Scientist: The target is a nuclear transport factor 2 family protein from Cytophagales: MKLLLLVATTTLLSLLARPARAQNPTPEQLVQQQVDGWNAHDAAAFAAPYADTTALYIYPNQVLKRFKTHDDLQAYYASLFKANPRLHCEVANKMVLKNTVILHEKITGLANRPDSQSLVIYRVEQGKIVSVRFVLD

The starting nanobody, numbered sequentially, is: EVQLQESGGGLVQAGGSLRLSCAASGSLDIFDLMGWYRQAPGKQREVVAVINRGGRTKYVDSVKGRFTISRDNAKNTVYLQMNSLKPEDTAVYYCNVRYSSPRFPDEWGKGTLVTVSS

Computed backbone of the complex, before any changes:
Amino acid sequence: MKLLLLVATTTLLSLLARPARAQNPTPEQLVQQQVDGWNAHDAAAFAAPYADTTALYIYPNQVLKRFKTHDDLQAYYASLFKANPRLHCEVANKMVLKNTVILHEKITGLANRPDSQSLVIYRVEQGKIVSVRFVLD
Amino acid sequence: EVQLQESGGGLVQAGGSLRLSCAASGSLDIFDLMGWYRQAPGKQREVVAVINRGGRTKYVDSVKGRFTISRDNAKNTVYLQMNSLKPEDTAVYYCNVRYSSPRFPDEWGKGTLVTVSS
């Protein structure tokens, strides 16, 4: 009886300790999801880790674009991917501290534009990317 | 979303001058490159002149010495001064801006017609 109760409680605790949807992606995983979506040219996959409203900045706080809805963000990048079928992002370096992810991104495949690099600062709140800041060279 | 409004096009005789203006709805500081392109009937759009964030300019050979690109950051406006106009300069002229971030496509104006008569 003691051994059966220990086996039952261990199994029950293991089931309770493994909540399927309670595991939130880390900030690093959210940022990697949108890199993967970019490289797949998949606007829905790219947009999925973004908040309903997201702002993009030139570092530190110059507003580059504010998306009013998640659909606006997704539609914008759908158009970008369609127009640039060779678009690619290489992550040369990554730094993570709590809710902040910084990527050294190398972008290739934009028509009529040279390859470019930037440091990109992602801020994550409540399991979503809420802001992106581009550091100019 | 930045909006661009071109003005200053029109009909002018050969040897004449026009000044094109491109007013942006927001700060020019978010752009790496700004410029003017043109499209003549039956031809592809071609670059005419560009100016970068640092103020460096480049021109297509056919307009060098005749055209001058400039900008006024206080007015969020890019200019094309066109002097010694020739009939071959007849085209629709488009303002273009390129965002500093490679994640954004260029923005284009709707165009302004320049007609140079002989």
């Amino acid at each position: 009886m003691k051994l059966l109760l220990l086996v039952a409680t261990t199994t029950l605790l293991s089931l309770l300790a493994r909540p399927a949807r309670a595991q939130n992606p880390t900030p690093e995983q959210l940022v990697q999801q949108q890199v993967d979506g970019w490289n797949a040219h998949d606007a829905a996959a790219f947009a999925a880790p973004y908040a309903d409203t997201t702002a993009l900045y030139i570092y530190p706080n110059q507003v580059l674009k504010r998306f009013k809805t998640h659909d606006d963000l997704q539609a914008y990048y759908a158009s970008l991917f369609k127009a640039n079928p060779r678009l690619h992002c290489e992550v040369a370096n990554k730094m993570v501290l709590k809710n902040t992810v910084i990527l050294h991104e190398k972008i290739t495949g934009l028509a009529n534009r040279p390859d470019s690099q930037s440091l990109v600062i992602y801020r994550v709140e409540q399991g979503k990317i809420v802001s992106v800041r581009f550091v100019l060279d | 979303e930045v909006q661009l409004q071109e003005s200053g096009g029109g009909l002018v005789q050969a040897g004449g001058s026009l000044r094109l203006s491109c007013a942006a709805s927001g700060s020019l500081d978010i752009f790496d490159l700004m410029g003017w392109y043109r499209q003549a009937p039956g031809k592809q759009r071609e670059v005419v002149a560009v100016i970068n964030r640092g103020g460096r300019t480049k021109y297509v050979d056919s307009v060098k010495g005749r055209f001058t690109i400039s900008r006024d950051n206080a007015k969020n406006t890019v200019y094309l001064q066109m002097n010694s106009l020739k009939p071959e300069d007849t085209a629709v002229y488009y303002c273009n801006v390129r965002y500093s971030s490679p994640r954004f496509p260029d923005e284009w104006g709707k165009g302004t017609l320049v007609t140079v008569s002989s």

All structures and outcomes here are computed predictions, not laboratory measurements.

What does P102L do in the binder's CDR3?

Colleague: It is predicted to destabilize the complex. Neither the proline nor the leucine version can be placed reliably on the target, so contacts cannot explain why. The starting design remains the baseline.

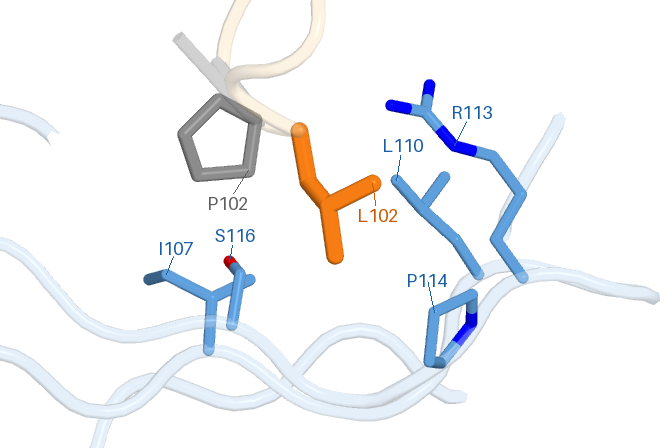
P102L near target Ile107 and Leu110, with the old side chain gray, the new one orange and target residues blue. Only one of the repeated predictions is pictured each time, with dashes for its possible hydrogen bonds; the discussion ignores those that don't recur across predictions.

Scientist: What about Y99D with S101I, in the same loop?

Colleague: The predicted effect is negative, and both are dropped. An aromatic ring becomes an acid and a small polar residue becomes hydrophobic, but the binding mode is still too uncertain to interpret.

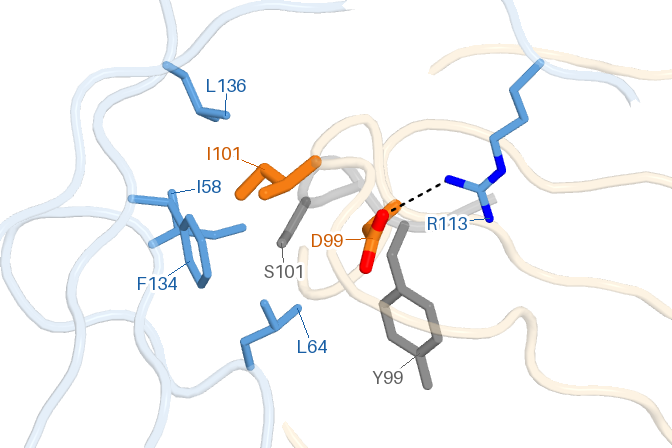
Y99D and S101I with target Ile58, Leu64 and Phe134.

Scientist: And S27V in CDR1 with S100R in CDR3?

Colleague: This pair is predicted to stabilize the complex and becomes the baseline. A defined binding mode emerges: binder Arg100 lies against target Ile58 and Leu136, while binder Val27 only grazes target Gln62. Arginine's long aliphatic stem may cover those hydrophobic strand residues as serine cannot, though this mutant doesn't separate the replacements.

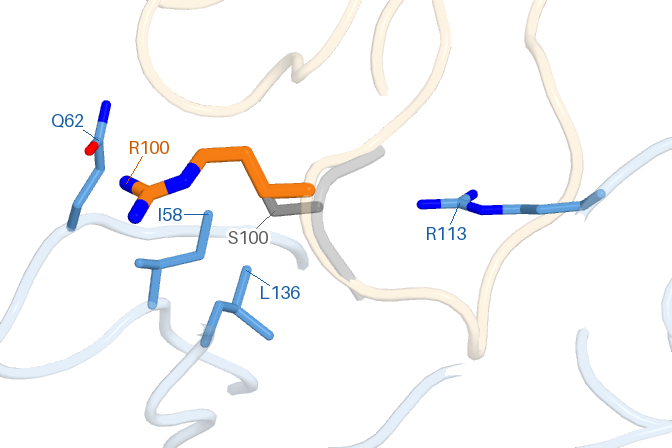
S100R with target Ile58, Gln62 and Leu136.

Scientist: How does F104L in CDR3 fare?

Colleague: It is expected to enhance affinity, so it is kept. Binder Phe104 touches target Leu56, Leu64, Tyr76 and Phe134, and leucine retains all but Phe134. The smaller, branched side chain perhaps fits this hydrophobic patch more comfortably than a rigid ring.

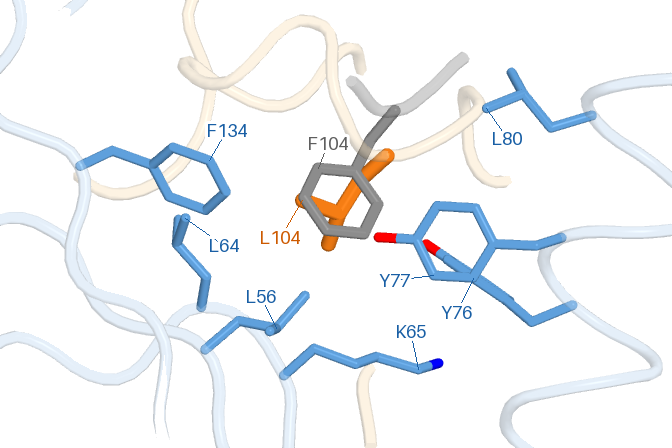
F104L among target Leu56, Leu64, Tyr76 and Phe134.

Scientist: What happens with I30Q in CDR1?

Colleague: That mutant is expected to be a much weaker binder and is discarded. Binder Ile30 rests against target Gln62 and Leu64, and with glutamine the nanobody's placement becomes uncertain. A polar amide is probably a poor substitute beside that leucine.

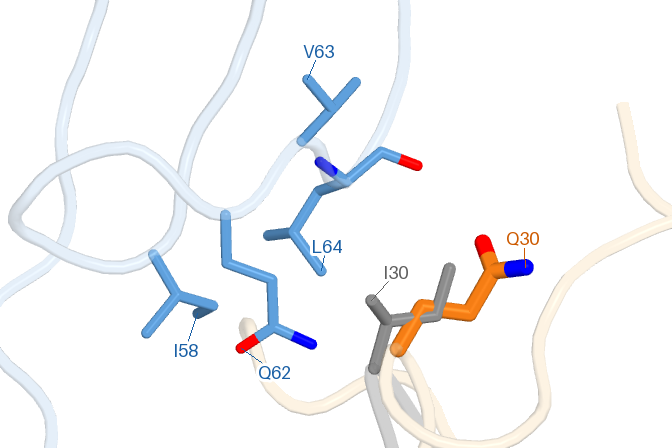
I30Q beside target Gln62 and Leu64.

Scientist: And S101A, back in CDR3?

Colleague: The predicted effect is about neutral, so the baseline keeps serine. Both residues touch target Phe134 and hydrogen-bond through their backbone to target Arg113, suggesting the hydroxyl adds little. Contacts of binder Arg103 and Leu104 rearrange without evident net benefit.

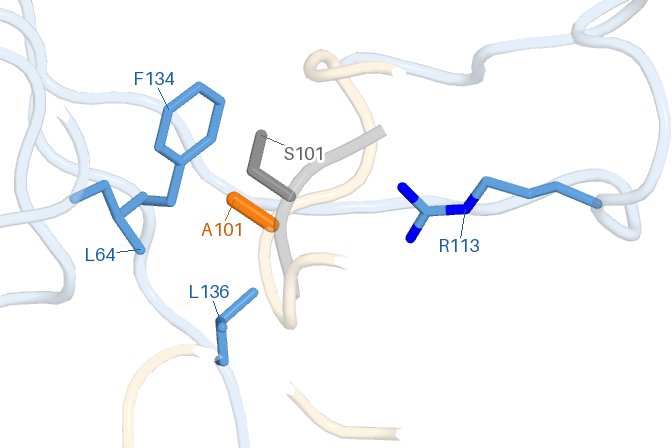
S101A with target Arg113 and Phe134.

Scientist: What about D29Y in CDR1 together with Y99T?

Colleague: They are expected to reduce affinity, and neither is kept. In the baseline, binder Asp29 hydrogen-bonds to target Gln62, while binder Tyr99 covers target Leu64 and bonds through its backbone to Arg113. The mutant has no dependable placement, and disruption at either site could be responsible.

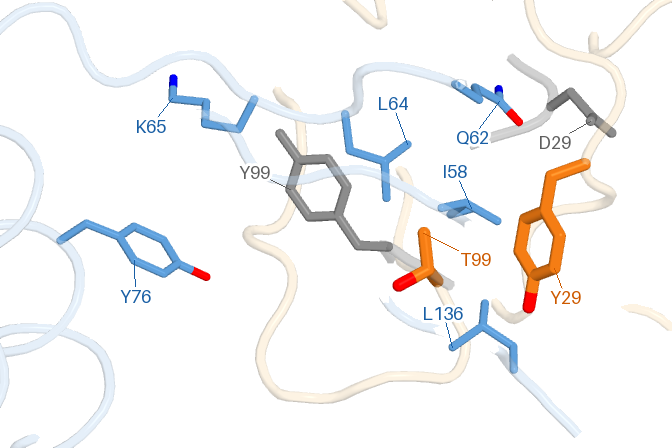
D29Y and Y99T with target Ile58, Gln62 and Leu64.

Scientist: And Y99K with L104M?

Colleague: The predicted effect is strongly negative, so the baseline stands. Binder Tyr99 and Leu104 both meet target Leu64, with Leu104 also reaching Leu56 and Tyr76, whereas the mutant cannot be positioned reliably. A charge beside this hydrophobic surface may be costly, as may methionine's flexibility.

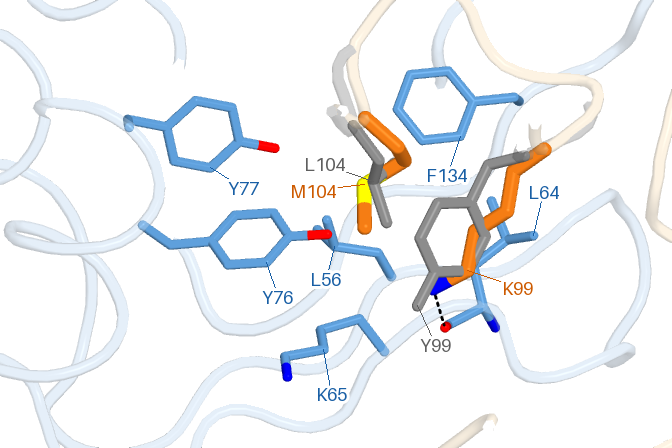
Y99K and L104M with target Leu56, Leu64 and Tyr76.

Scientist: What do P102W and R103D do together?

Colleague: They are predicted to destabilize the complex and are set aside. Binder Pro102 touches target Ile107. Binder Arg103 hydrogen-bonds to target Gln34 and Tyr122, lies against Trp38 and Phe134, and forms a salt bridge with Glu105. The mutant's binding mode is unresolved. Aspartate might be repelled by that glutamate, and tryptophan might be too bulky.

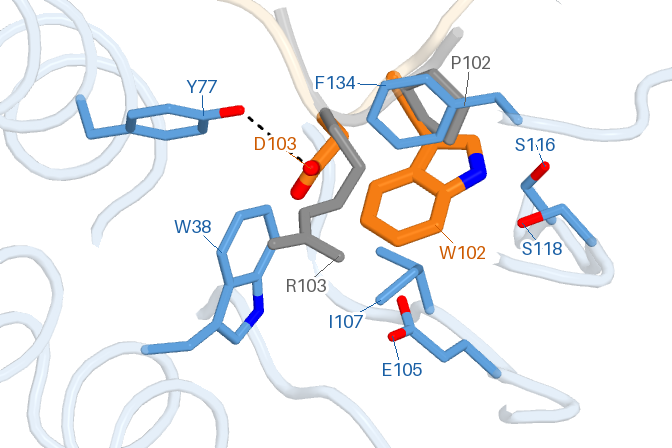
P102W and R103D with target Trp38, Glu105 and Ile107.

Scientist: How about S101D?

Colleague: This is expected to be a stronger binder, and it becomes the baseline. Binder residue 101 stays against target Phe134 but trades its backbone bond to Arg113 for a hydrogen bond to Ser118. The carboxylate plausibly reaches a partner that serine and alanine cannot. Elsewhere, binder Glu1 and Val2 gain bonds to the target backbone at Arg66 and Leu64, while binder Ile30 leaves Gln62 and Leu64, so the benefit may not be purely local.

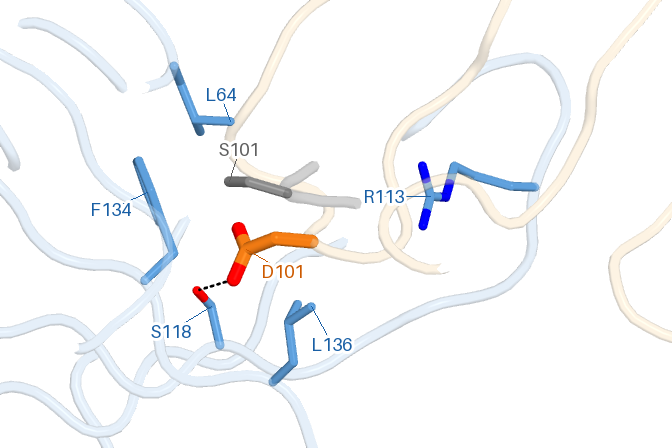
S101D with target Arg113, Ser118 and Phe134.

Scientist: What does E107R do, at the end of CDR3?

Colleague: It is expected to reduce affinity sharply, so glutamate stays. Binder Glu107 hydrogen-bonds to Tyr76 on a target helix, and with arginine no clear binding mode remains. The site seems to prefer an acceptor to a longer, positively charged donor.

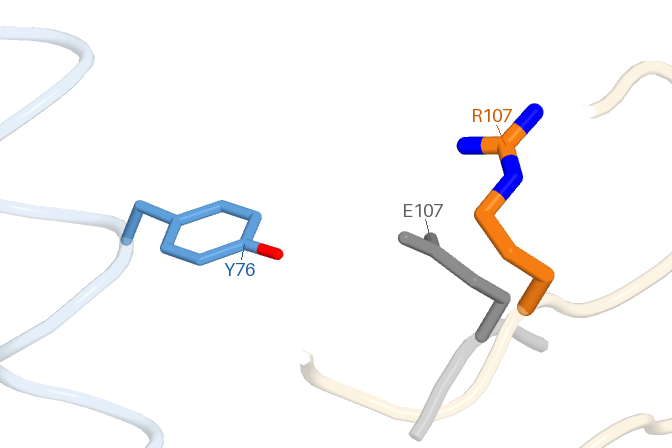
E107R beside target Tyr76.

Scientist: And returning to serine with V27S and D101S?

Colleague: The predicted effect is negative, so Val27 and Asp101 remain. Binder residue 27 only brushes target Gln62 either way. Binder Ser101 exchanges the bond to target Ser118 for the earlier one to Arg113, and the binder's N-terminal bonds disappear. This mirrors S101D, pointing to position 101 as the likelier cause.

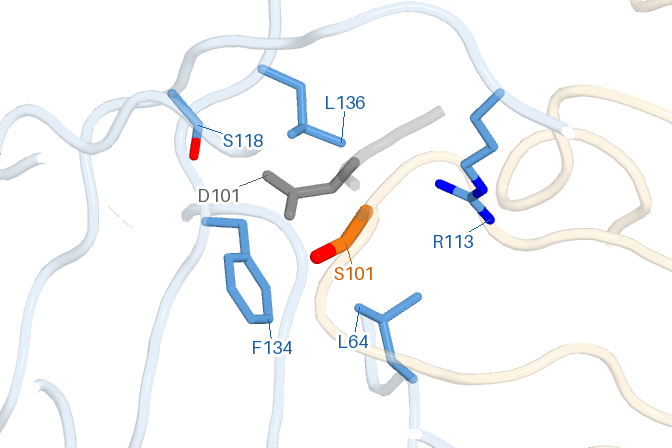
D101S with target Arg113, Ser118 and Phe134.

Scientist: What about D101I with R103Y?

Colleague: Predicted affinity is essentially unchanged, and the baseline holds. Binder Ile101 gives up the bond to target Ser118 but touches Ile58 as well as Phe134. Binder Tyr103 loses the bonds to target Gln34 and Tyr122, replaces the Glu105 salt bridge with a hydrogen bond, and adds contact with Ser118 and Val120. Extra packing may offset the lost polar interactions.

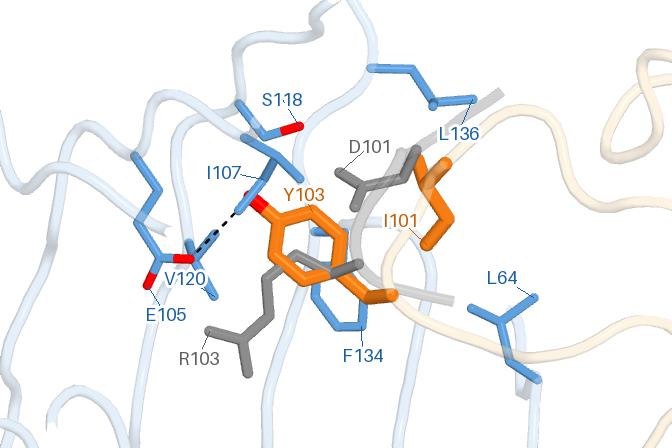
D101I and R103Y with target Glu105, Ser118, Val120 and Phe134.

Scientist: And R98W with R103K, both in CDR3?

Colleague: Together they are predicted to stabilize the complex, and both carry forward. Binder Arg98 bonds to the backbone of target Asn112 but sits near the like-charged Arg113. Tryptophan instead lies against Arg113 and Leu80, possibly exchanging repulsion for a cation–π attraction. Binder Lys103 preserves arginine's links to target Gln34, Tyr122 and Glu105. The nanobody also shifts, bringing its Asp32 against target Pro114, and neither replacement can be credited alone.

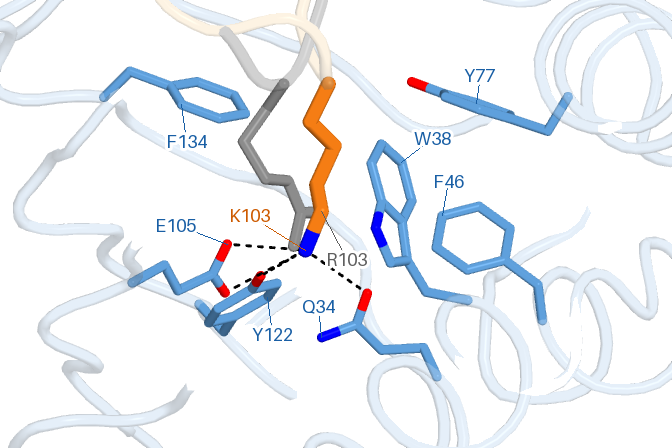
R103K with target Gln34, Trp38, Glu105 and Tyr122.

Scientist: What does K103Q do?

Colleague: It is predicted to destabilize the complex severely, so lysine stays. The nanobody's position becomes uncertain. Glutamine can hydrogen-bond, but it cannot form lysine's salt bridge with target Glu105, and it lacks the broad ring that may have compensated in the tyrosine mutant.

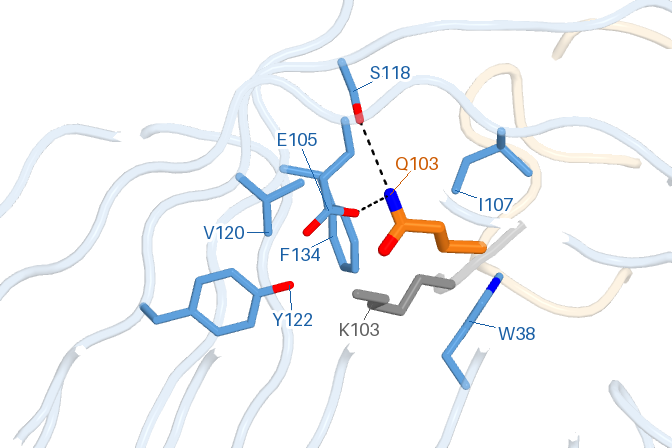
K103Q with target Trp38, Glu105 and Tyr122.

Scientist: And Y99P?

Colleague: The predicted effect is positive, and proline is kept. Binder residue 99 loses contact with target Ile58 but retains Leu64 and its backbone bond to Arg113. Binder Val2 also gains a backbone bond with target Val63. The aromatic ring thus appears dispensable, and proline may hold the loop in a suitable shape.

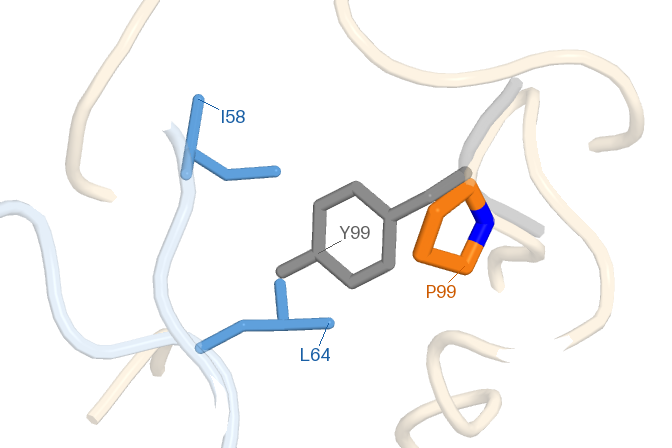
Y99P beside target Ile58 and Leu64.

Scientist: Which design is best overall?

Colleague: That last mutant, which is expected to be a far stronger binder than the start and has a confidently modelled interface. It carries S27V, R98W, Y99P, S100R, S101D, R103K and F104L: EVQLQESGGGLVQAGGSLRLSCAASGVLDIFDLMGWYRQAPGKQREVVAVINRGGRTKYVDSVKGRFTISRDNAKNTVYLQMNSLKPEDTAVYYCNVWPRDPKLPDEWGKGTLVTVSS

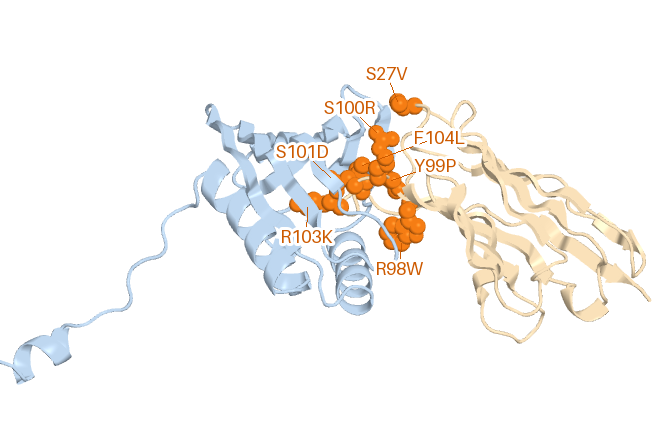
The final complex, with the target pale blue, the binder pale orange and side chains that differ from the start as orange spheres.

Scientist: So what does this target want from a binder?

Colleague: The predictions favor an interface carried mainly by CDR3. At binder position 103, they favor a long, positive side chain reaching target Glu105, Gln34 and Tyr122, although tyrosine is tolerated alongside Ile101. Aspartate suits binder position 101, where it bonds to target Ser118.

Around those polar contacts they favor nonpolar packing: binder Leu104 and Pro99 against target Leu64, and binder Ile30 and probably the Arg100 stem against target Leu136. Binder Trp98, introduced with Lys103, offers an aromatic face to target Arg113.

They argue against glutamine at binder positions 30 or 103 and arginine at 107. Less certainly, because the evidence comes from paired replacements or unresolved complexes, they disfavor charged or small polar residues at 99, an acid at 103, and larger residues in place of Pro102.